# Mutating a minibinder against a halobacterial PUA domain-containing protein

Our target is a PUA domain-containing protein from Halobacteria.

Target sequence: MTDADERDRRQLRTVADYQFGRGAGAALFPEAEALRIDRTSSGRPSQVHADAGRVVTYAVDGRFTLGVEGGRRLLAALDPPAYRVVVGEESEPFVRDGKNAFAKFVRDVDPRIRPGDEVVVVDESDALLAVGRAELSADAMADFGTGMAVKVRSGHAGPA

Starting binder sequence: SEQAAKDEADLIYSEIRYKKYKKFLKLMLEDMDHEDEEVKEAIADARAQIKFNKARIAELRAKQ

The two are predicted to dock like this:
């Protein structure tokens, strides 16, 4: 009972594939990796941690929110433009510091993004800057150029 | 020395961040709704980062 339920591990991968597409489950939860799973009082998984950091958290709607490590794994597994909000270099240090991404600085965006979607914020070289929640649709980001595009949950410090 | 090389790298990093945040601040002051609380917060954060990096640059230059 101290180990993750095999049923729960299978369900984690299924949720990820449904939310982020084929291959996301394998990328987020590799078979050979030791992962720690926090649980609610009812025994359901609530958070998944790797040594490198938090991968995902279950939101109230049963979908995942991303930790930085989860964002890194998705970015590596999914081809552009999937789940990406691309910002210009002007906002890069601000977003890496964990601050919100404004539509004014969005250079490109996955056209399927809807408000409430979990997204990765990247620079123009597809390097991870942050993870968070889209506040505008892809069309609104492109059309208006104003407002908050992504409510950033966590910034990624970037390369040394 | 190893410490001197580290200090030089830190100085370059702080100078890059200072320049980037100054450019970010300039762009946030243009064409944004300055009554928007998120915009006000972003401007305040950028000003704080500019101040921090300017002080850090001065500190590192004084060590050289």
């Amino acid at each position: 009972m101290t180990d993750a339920d095999e049923r729960d591990r299978r369900q984690l991968r299924t949720v990820a594939d449904y939310q982020f597409g084929r291959g996301a489950g394998a990328a987020l939860f590799p078979e050979a990796e030791a992962l720690r799973i926090d649980r609610t009082s009812s025994g359901r998984p609530s958070q998944v941690h790797a040594d490198a950091g938090r991968v995902v958290t279950y939101a109230v709607d049963g979908r995942f929110t991303l930790g930085v490590e989860g964002g890194r794994r998705l970015l590596a597994a999914l081809d552009p433009p999937a789940y990406r909000v691309v910002v210009g270099e002007e906002s890069e240090p601000f977003v890496r510091d964990g601050k919100n991404a404004f539509a004014k600085f969005v250079r490109d965006v996955d056209p399927r993004i809807r408000p409430g979607d979990e997204v990765v914020v990247v620079d123009e070289s597809d390097a991870l800057l942050a993870v968070g929640r889209a506040e505008l649709s892809a069309d609104a980001m492109a059309d208006f150029g104003t407002g908050m595009a992504v409510k950033v949950r966590s910034g990624h410090a970037g390369p040394a | 020395s190893e410490q001197a090389a580290k200090d030089e790298a830190d100085l370059i990093y702080s100078e890059i961040r200072y320049k980037k945040y100054k450019k970010f601040l300039k762009l946030m002051l243009e064409d944004m709704d300055h009554e928007d609380e998120e915009v006000k917060e972003a401007i305040a954060d950028a000003r704080a980062q500019i101040k921090f990096n300017k002080a850090r640059i001065a500190e590192l230059r004084a060590k050289q």

Every structure and binding outcome here comes from computation, not from experiment.

## D45Y

We begin on the binder's second helix with D45Y, a large predicted gain. Asp45 forms a salt bridge with the target's Lys99. Tyrosine gives that up, but still lies against Lys99, reaches the target's Phe94 and Asp97, and hydrogen-bonds to Asp97. A ring that covers more surface and ends in a hydroxyl seems worth more here than the charge pair. This mutant becomes our working design.

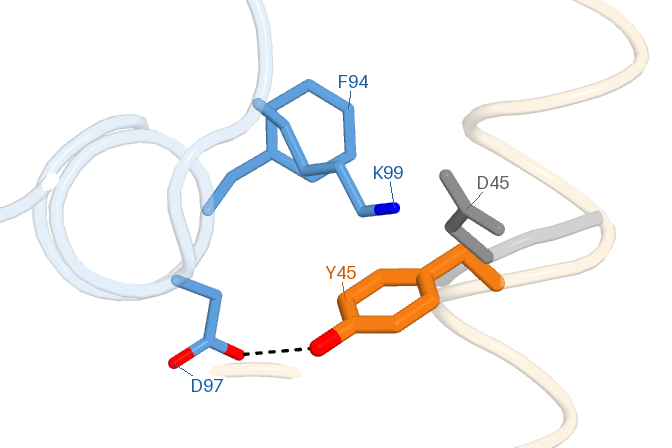
D45Y beside Phe94, Asp97 and Lys99, with the old side chain gray, the new one orange and target residues blue. In every panel, a dashed line is a polar contact in that particular model; the text counts only contacts that most of the models share.

## K19R and K20R

The calculation favors K19R with K20R, both on the first helix. Position 19 has no lasting target contact before or after. Arg20 keeps lysine's contact with the target's Pro93 and salt bridge to Glu92, and adds a bridge to Glu89, while the binder's Lys23 loses its own. Arginine's broad charged group plausibly serves both carboxylates, although neither mutation is tested alone. We carry both forward.

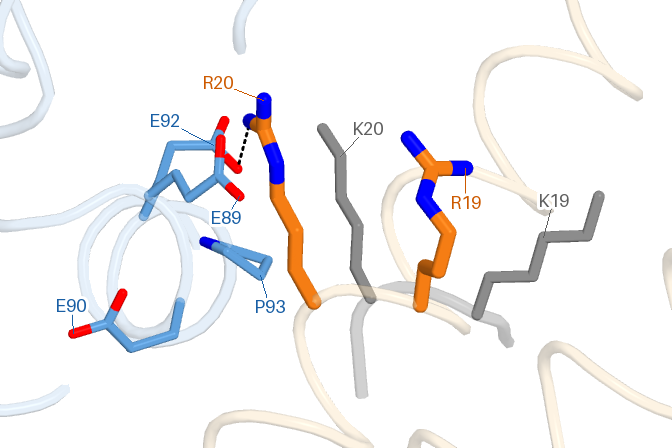
K20R and K19R, shown with target Glu89, Glu90, Glu92 and Pro93.

## R17D and F24V

Combine R17D with F24V on the first helix, and we get a large predicted loss. Asp17 loses arginine's salt bridge to the target's Asp97. Val24 touches the same target residues as phenylalanine, namely Glu90, Ser91, Phe94 and Phe105, but presumably fills the space less well. The binder's Tyr21 also loses its hydrogen bond to the Phe94 backbone. Either mutation could be responsible, and we keep neither.

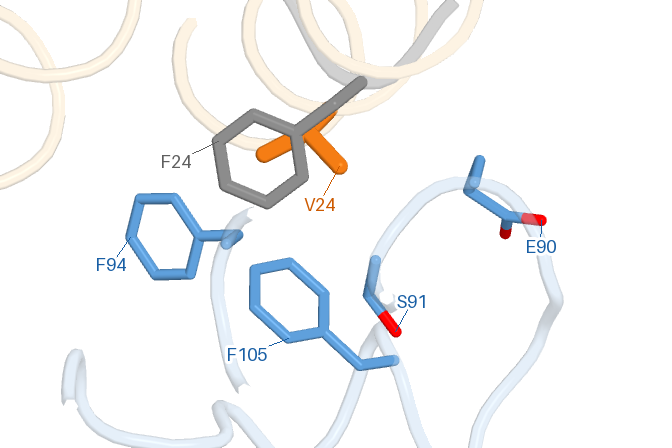
F24V among target Glu90, Ser91, Phe94 and Phe105.

## Y45D

Y45D, which restores the original aspartate, is strongly disfavored by the calculation. The salt bridge to the target's Lys99 returns, but the packing against Phe94, Asp97 and Lys99 disappears, along with the hydrogen bond to Asp97. We have now seen this exchange in both directions, and tyrosine stays.

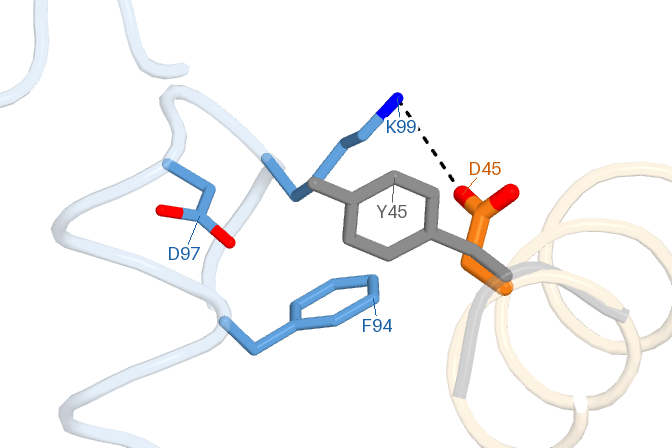
Y45D next to target Phe94, Asp97 and Lys99.

## A9D and Y13V

A9D with Y13V leaves the prediction essentially unchanged. Early in the first helix, Ala9 grazes the target's terminal Ala160 and Tyr13 rests against it. Neither replacement maintains a contact, which suggests that touching this chain end contributes little. The working design stays as it is.

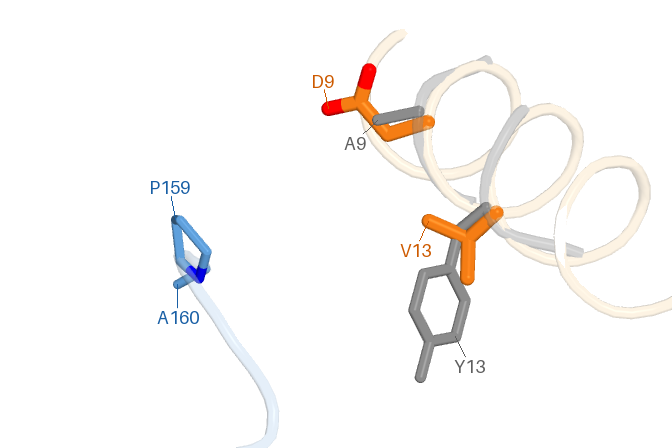
Y13V and A9D, with target Pro159 and Ala160.

## L27Q and Y45W

A predicted loss follows from L27Q with Y45W. On the first helix, Leu27 lies against the target's Glu90 and Phe105. Glutamine keeps both, reaches Lys104 and hydrogen-bonds to Glu90. Trp45 covers the same target residues as tyrosine but lacks the hydrogen bond to Asp97. The cost may be that missing bond, or a polar amide beside an aromatic ring. We set the pair aside.

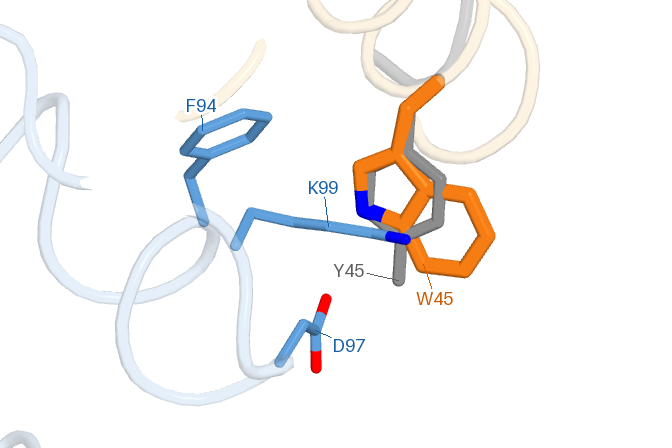
Y45W against target Phe94, Asp97 and Lys99.

## F24I and Q49K

The calculation strongly disfavors F24I with Q49K, so we take neither. Position 49, on the second helix, only brushes the target's Asp97 either way. Ile24 retains phenylalanine's target neighbors, yet the binder's Tyr21 loses its bond to the target's Phe94 backbone, and the binder's Met28 leaves the target's Phe102. Perhaps a side chain branched close to the backbone seats the helix differently, though we cannot exclude an effect of Lys49.

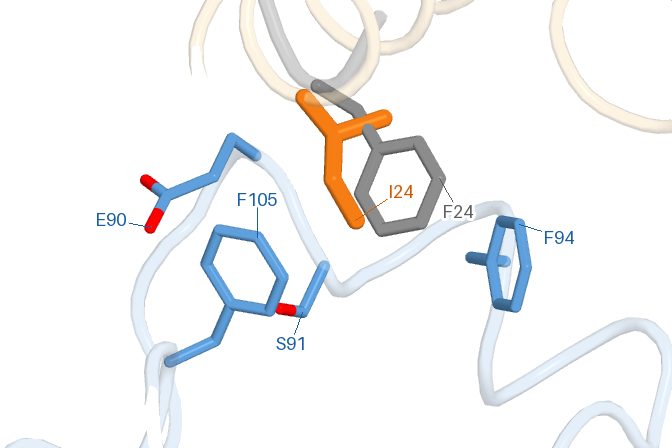
F24I with target Glu90, Ser91, Phe94 and Phe105.

## R17M and E38W

R17M together with E38W gives a large predicted loss. Met17 loses both the contact with the target's Pro93 and the salt bridge to Asp97. On the second helix, Glu38 sits against the target's Phe102 and Met148, whereas Trp38 meets Ser42, Gly43, Arg44, Pro45 and Tyr58. The whole binder is modelled in a different pose, so these contacts are no simple extension of the interface. We discard this mutant.

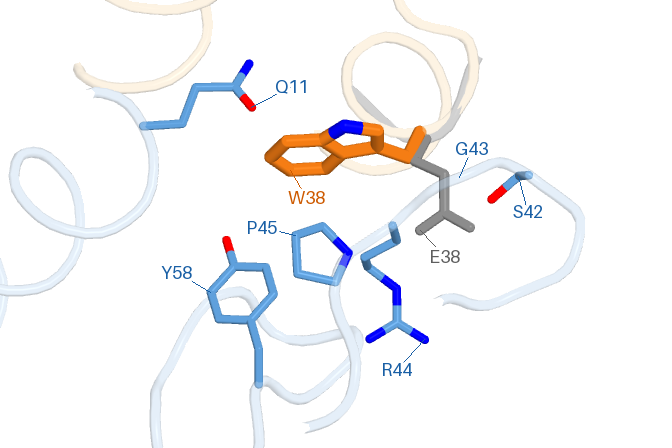
E38W, with the old binder laid onto the new pose, near target Gln11, Ser42, Gly43, Arg44, Pro45 and Tyr58.

## L27N and Q49W

Pairing L27N with Q49W is heavily disfavored by the calculation. Asn27 stays on the target's Phe105 and trades Glu90 for Lys104, while Trp49, for all its size, hardly reaches the target's Asp97. A small polar residue may be a poor partner for Phe105, but the contacts do not explain so large a drop. Neither mutation is retained.

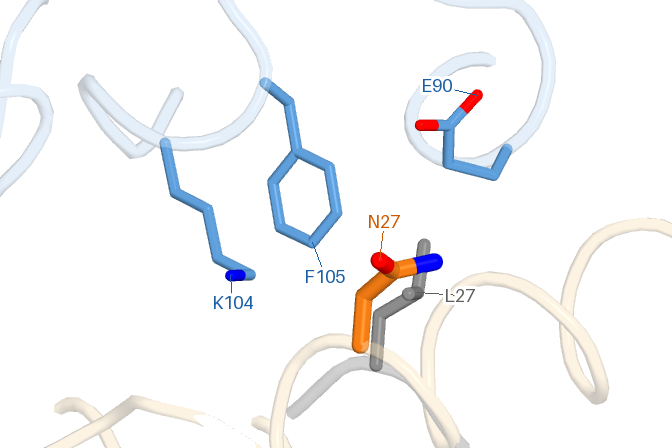
L27N beside target Glu90, Lys104 and Phe105.

## R20Y and L27D

For R20Y with L27D, the predicted loss is large. Tyr20 still touches the target's Glu89 and Pro93, but offers a hydrogen bond to Glu89 in place of the salt bridges to Glu89 and Glu92. Asp27 gains a backbone hydrogen bond with the target's Lys104, yet puts negative charge near Glu90. Both mutations probably worsen the match to this acidic stretch, and we leave them behind.

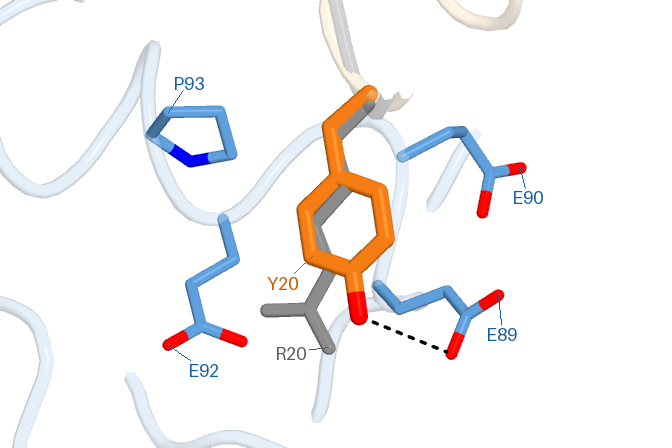
R20Y with target Glu89, Glu90, Glu92 and Pro93.

## I16T

I16T makes no appreciable difference to the prediction. Neither isoleucine nor threonine holds a target contact from this spot on the first helix, so a neutral result makes sense. We do not adopt this mutant.

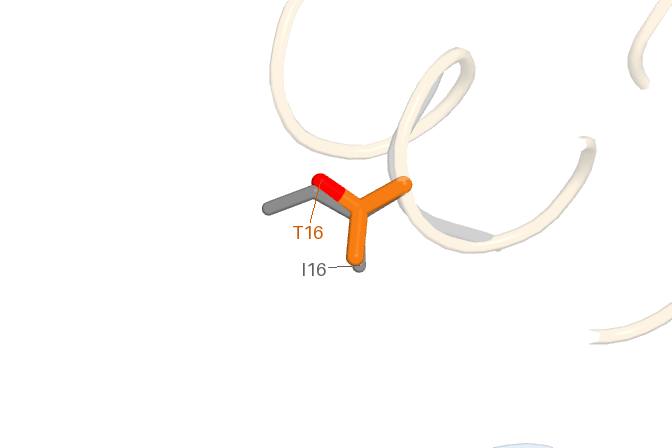
I16T, with no target residue close enough to draw.

## D31E

The calculation is indifferent to D31E. At the end of the first helix, either acid rests against the target's Lys104 and forms a salt bridge with it. The flexible lysine can presumably accommodate the extra methylene group. We keep Asp31.

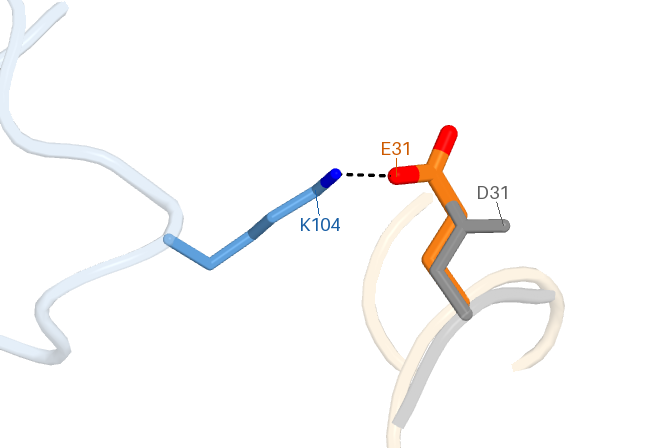
D31E next to target Lys104.

## D31Q and Y45D

D31Q with Y45D comes out as a predicted loss, and the working design stands. Gln31 touches the target's Lys104 without the salt bridge. Asp45 again exchanges tyrosine's packing and hydrogen bond for a bridge to the target's Lys99. Y45D alone is enough to cause a loss, so we cannot blame Gln31. Why the pair fares less badly than that single mutant is unclear from the contacts.

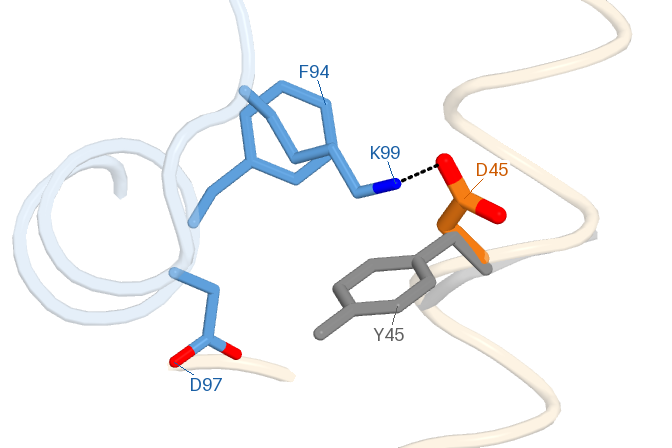
Y45D, shown with target Phe94, Asp97 and Lys99.

## R17F and V39M

R17F plus V39M is strongly disfavored by the calculation. Phe17 still lies on the target's Pro93 but has no charge to pair with Asp97. On the second helix, Met39 only skims the target's Phe102, as valine does, and the binder's loop residue Met32 loses touch with the target's Phe102 and Lys104. We drop this mutant. Notice that each replacement of Arg17 removes its salt bridge and fares badly, though always alongside another mutation.

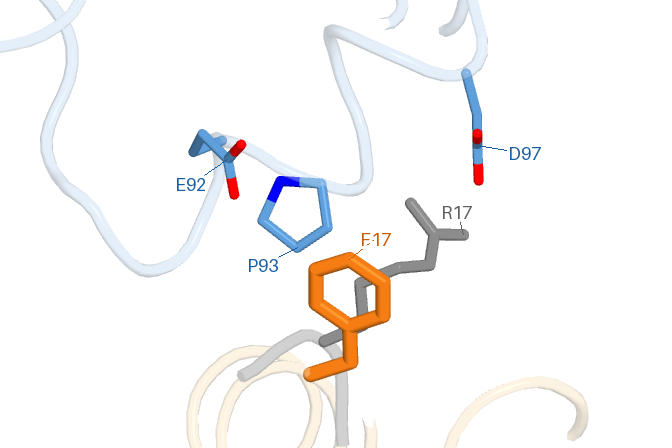
R17F near target Glu92, Pro93 and Asp97.

## I16T and L27V

I16T together with L27V gives a predicted gain. Thr16 still has no stable target contact. Val27 stays on the target's Phe105 and touches Lys104 instead of Glu90, while the binder's Lys23 leaves Glu90 and forms a salt bridge with the target's Glu89.

Since I16T alone is neutral, valine is the likelier cause. Asn27 touches the same target residues in a disfavored pair, so being compact and nonpolar may be what counts. Both mutations enter the working design.

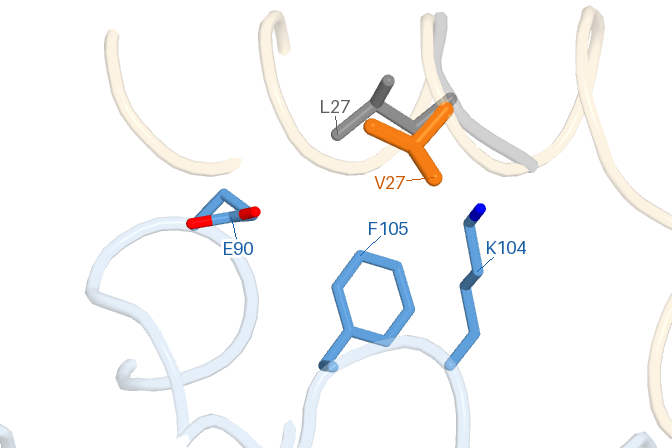
L27V among target Glu90, Lys104 and Phe105.

## R20Y and F24S

With R20Y and F24S we see a large predicted loss. The binder cannot be placed reliably on the target, so we have no new contacts to interpret. Removing both Arg20's charge and Phe24's hydrophobic ring plausibly leaves too little to anchor the first helix. We keep neither mutation.

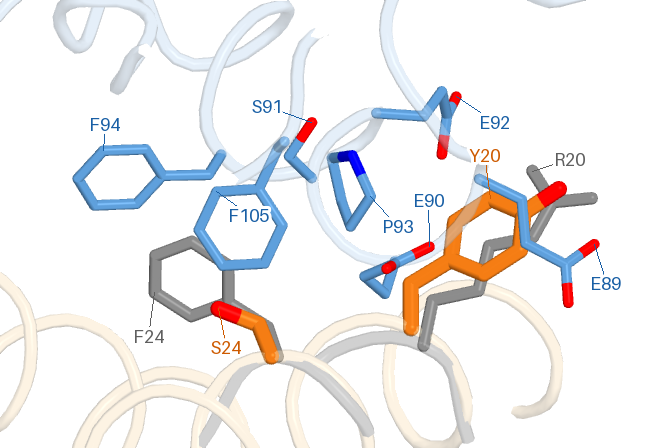
R20Y and F24S laid onto the earlier design's pose, with target Glu89, Glu90, Ser91, Glu92, Pro93, Phe94 and Phe105.

## F24W

F24W is disfavored by the calculation. Tryptophan keeps all of phenylalanine's target neighbors and adds Phe102. However, the binder's Glu38 loses its own contact with Phe102, and the binder's Tyr21 loses its bond to the target's Phe94 backbone. The larger ring appears to gain reach at its neighbors' expense, so Phe24 stays.

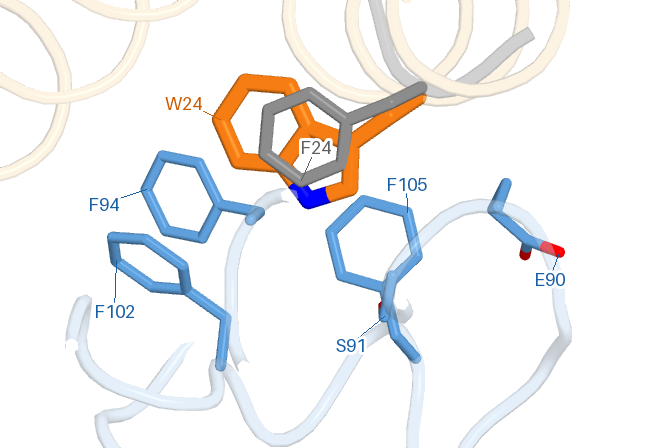
F24W amid target Glu90, Ser91, Phe94, Phe102 and Phe105.

## Y21N and A42V

Y21N with A42V produces a large predicted loss. On the first helix, Tyr21 lies over the target's Pro93 and Phe94 and hydrogen-bonds to their backbone and to Asp97. Asparagine retains only the packing against Phe94. On the second helix, Val42 keeps alanine's contact with the target's Phe102 but loses Phe94. The vanished tyrosine network is a likely cause, though valine's bulk may contribute. We pass on both.

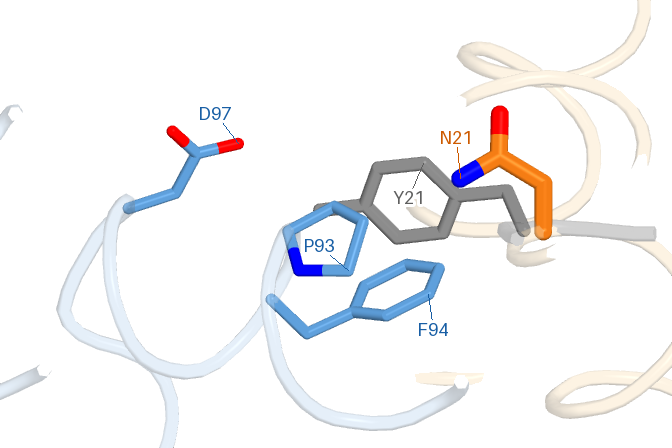
Y21N beside target Pro93, Phe94 and Asp97.

## F24L

F24L is predicted to perform about as well as the working design. Leucine loses the target's Ser91 but holds Glu90, Phe94 and Phe105. Nearby, the binder's Met28 leaves the target's Phe102, and its Met32 gains Phe105. The bond from the binder's Tyr21 to the Phe94 backbone survives, unlike in the valine, isoleucine and tryptophan mutants. Fit may therefore matter more here than aromaticity. With nothing gained, we retain Phe24.

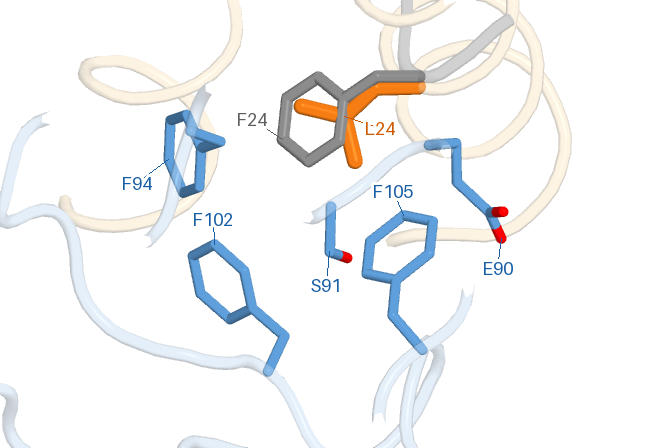
F24L with target Glu90, Ser91, Phe94, Phe102 and Phe105.

## The design with I16T, K19R, K20R, L27V and D45Y

The best design of the series carries these five mutations, a large predicted gain over the start, and its interface is modelled with confidence.

Final sequence: SEQAAKDEADLIYSETRYRRYKKFLKVMLEDMDHEDEEVKEAIAYARAQIKFNKARIAELRAKQ

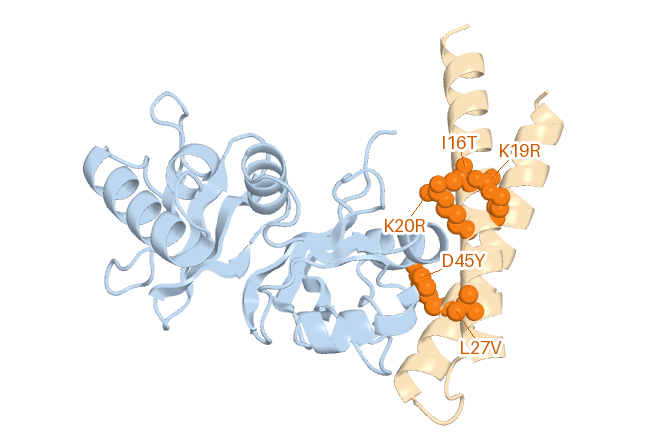
The whole final complex, with the target pale blue, the binder pale orange and side chains that differ from the start as orange spheres.

So what does this target want from a binder? The predictions favor hydrophobic cover for its Phe94, Phe102 and Phe105. On the binder, that means phenylalanine or leucine at 24 and a compact nonpolar residue such as valine at 27, supported by Met28, Met32 and Ala42. They also favor tyrosines at 45 and probably 21, which combine ring packing with hydrogen bonds to the target's Asp97.

Around that center, the predictions favor complementary charge: binder Arg17 facing target Asp97, and binder Arg20 facing target Glu89 and Glu92, although this evidence comes from paired mutations. Either acid at binder position 31 suits the target's Lys104, and binder positions 9, 13 and 16 tolerate the changes tried.

The calculation disfavors aspartate at 45 and tryptophan at 24. With less certainty about the individual mutations, it also argues against small or beta-branched residues at 24, polar or acidic residues at 27, and giving up Arg17, Arg20 or Tyr21.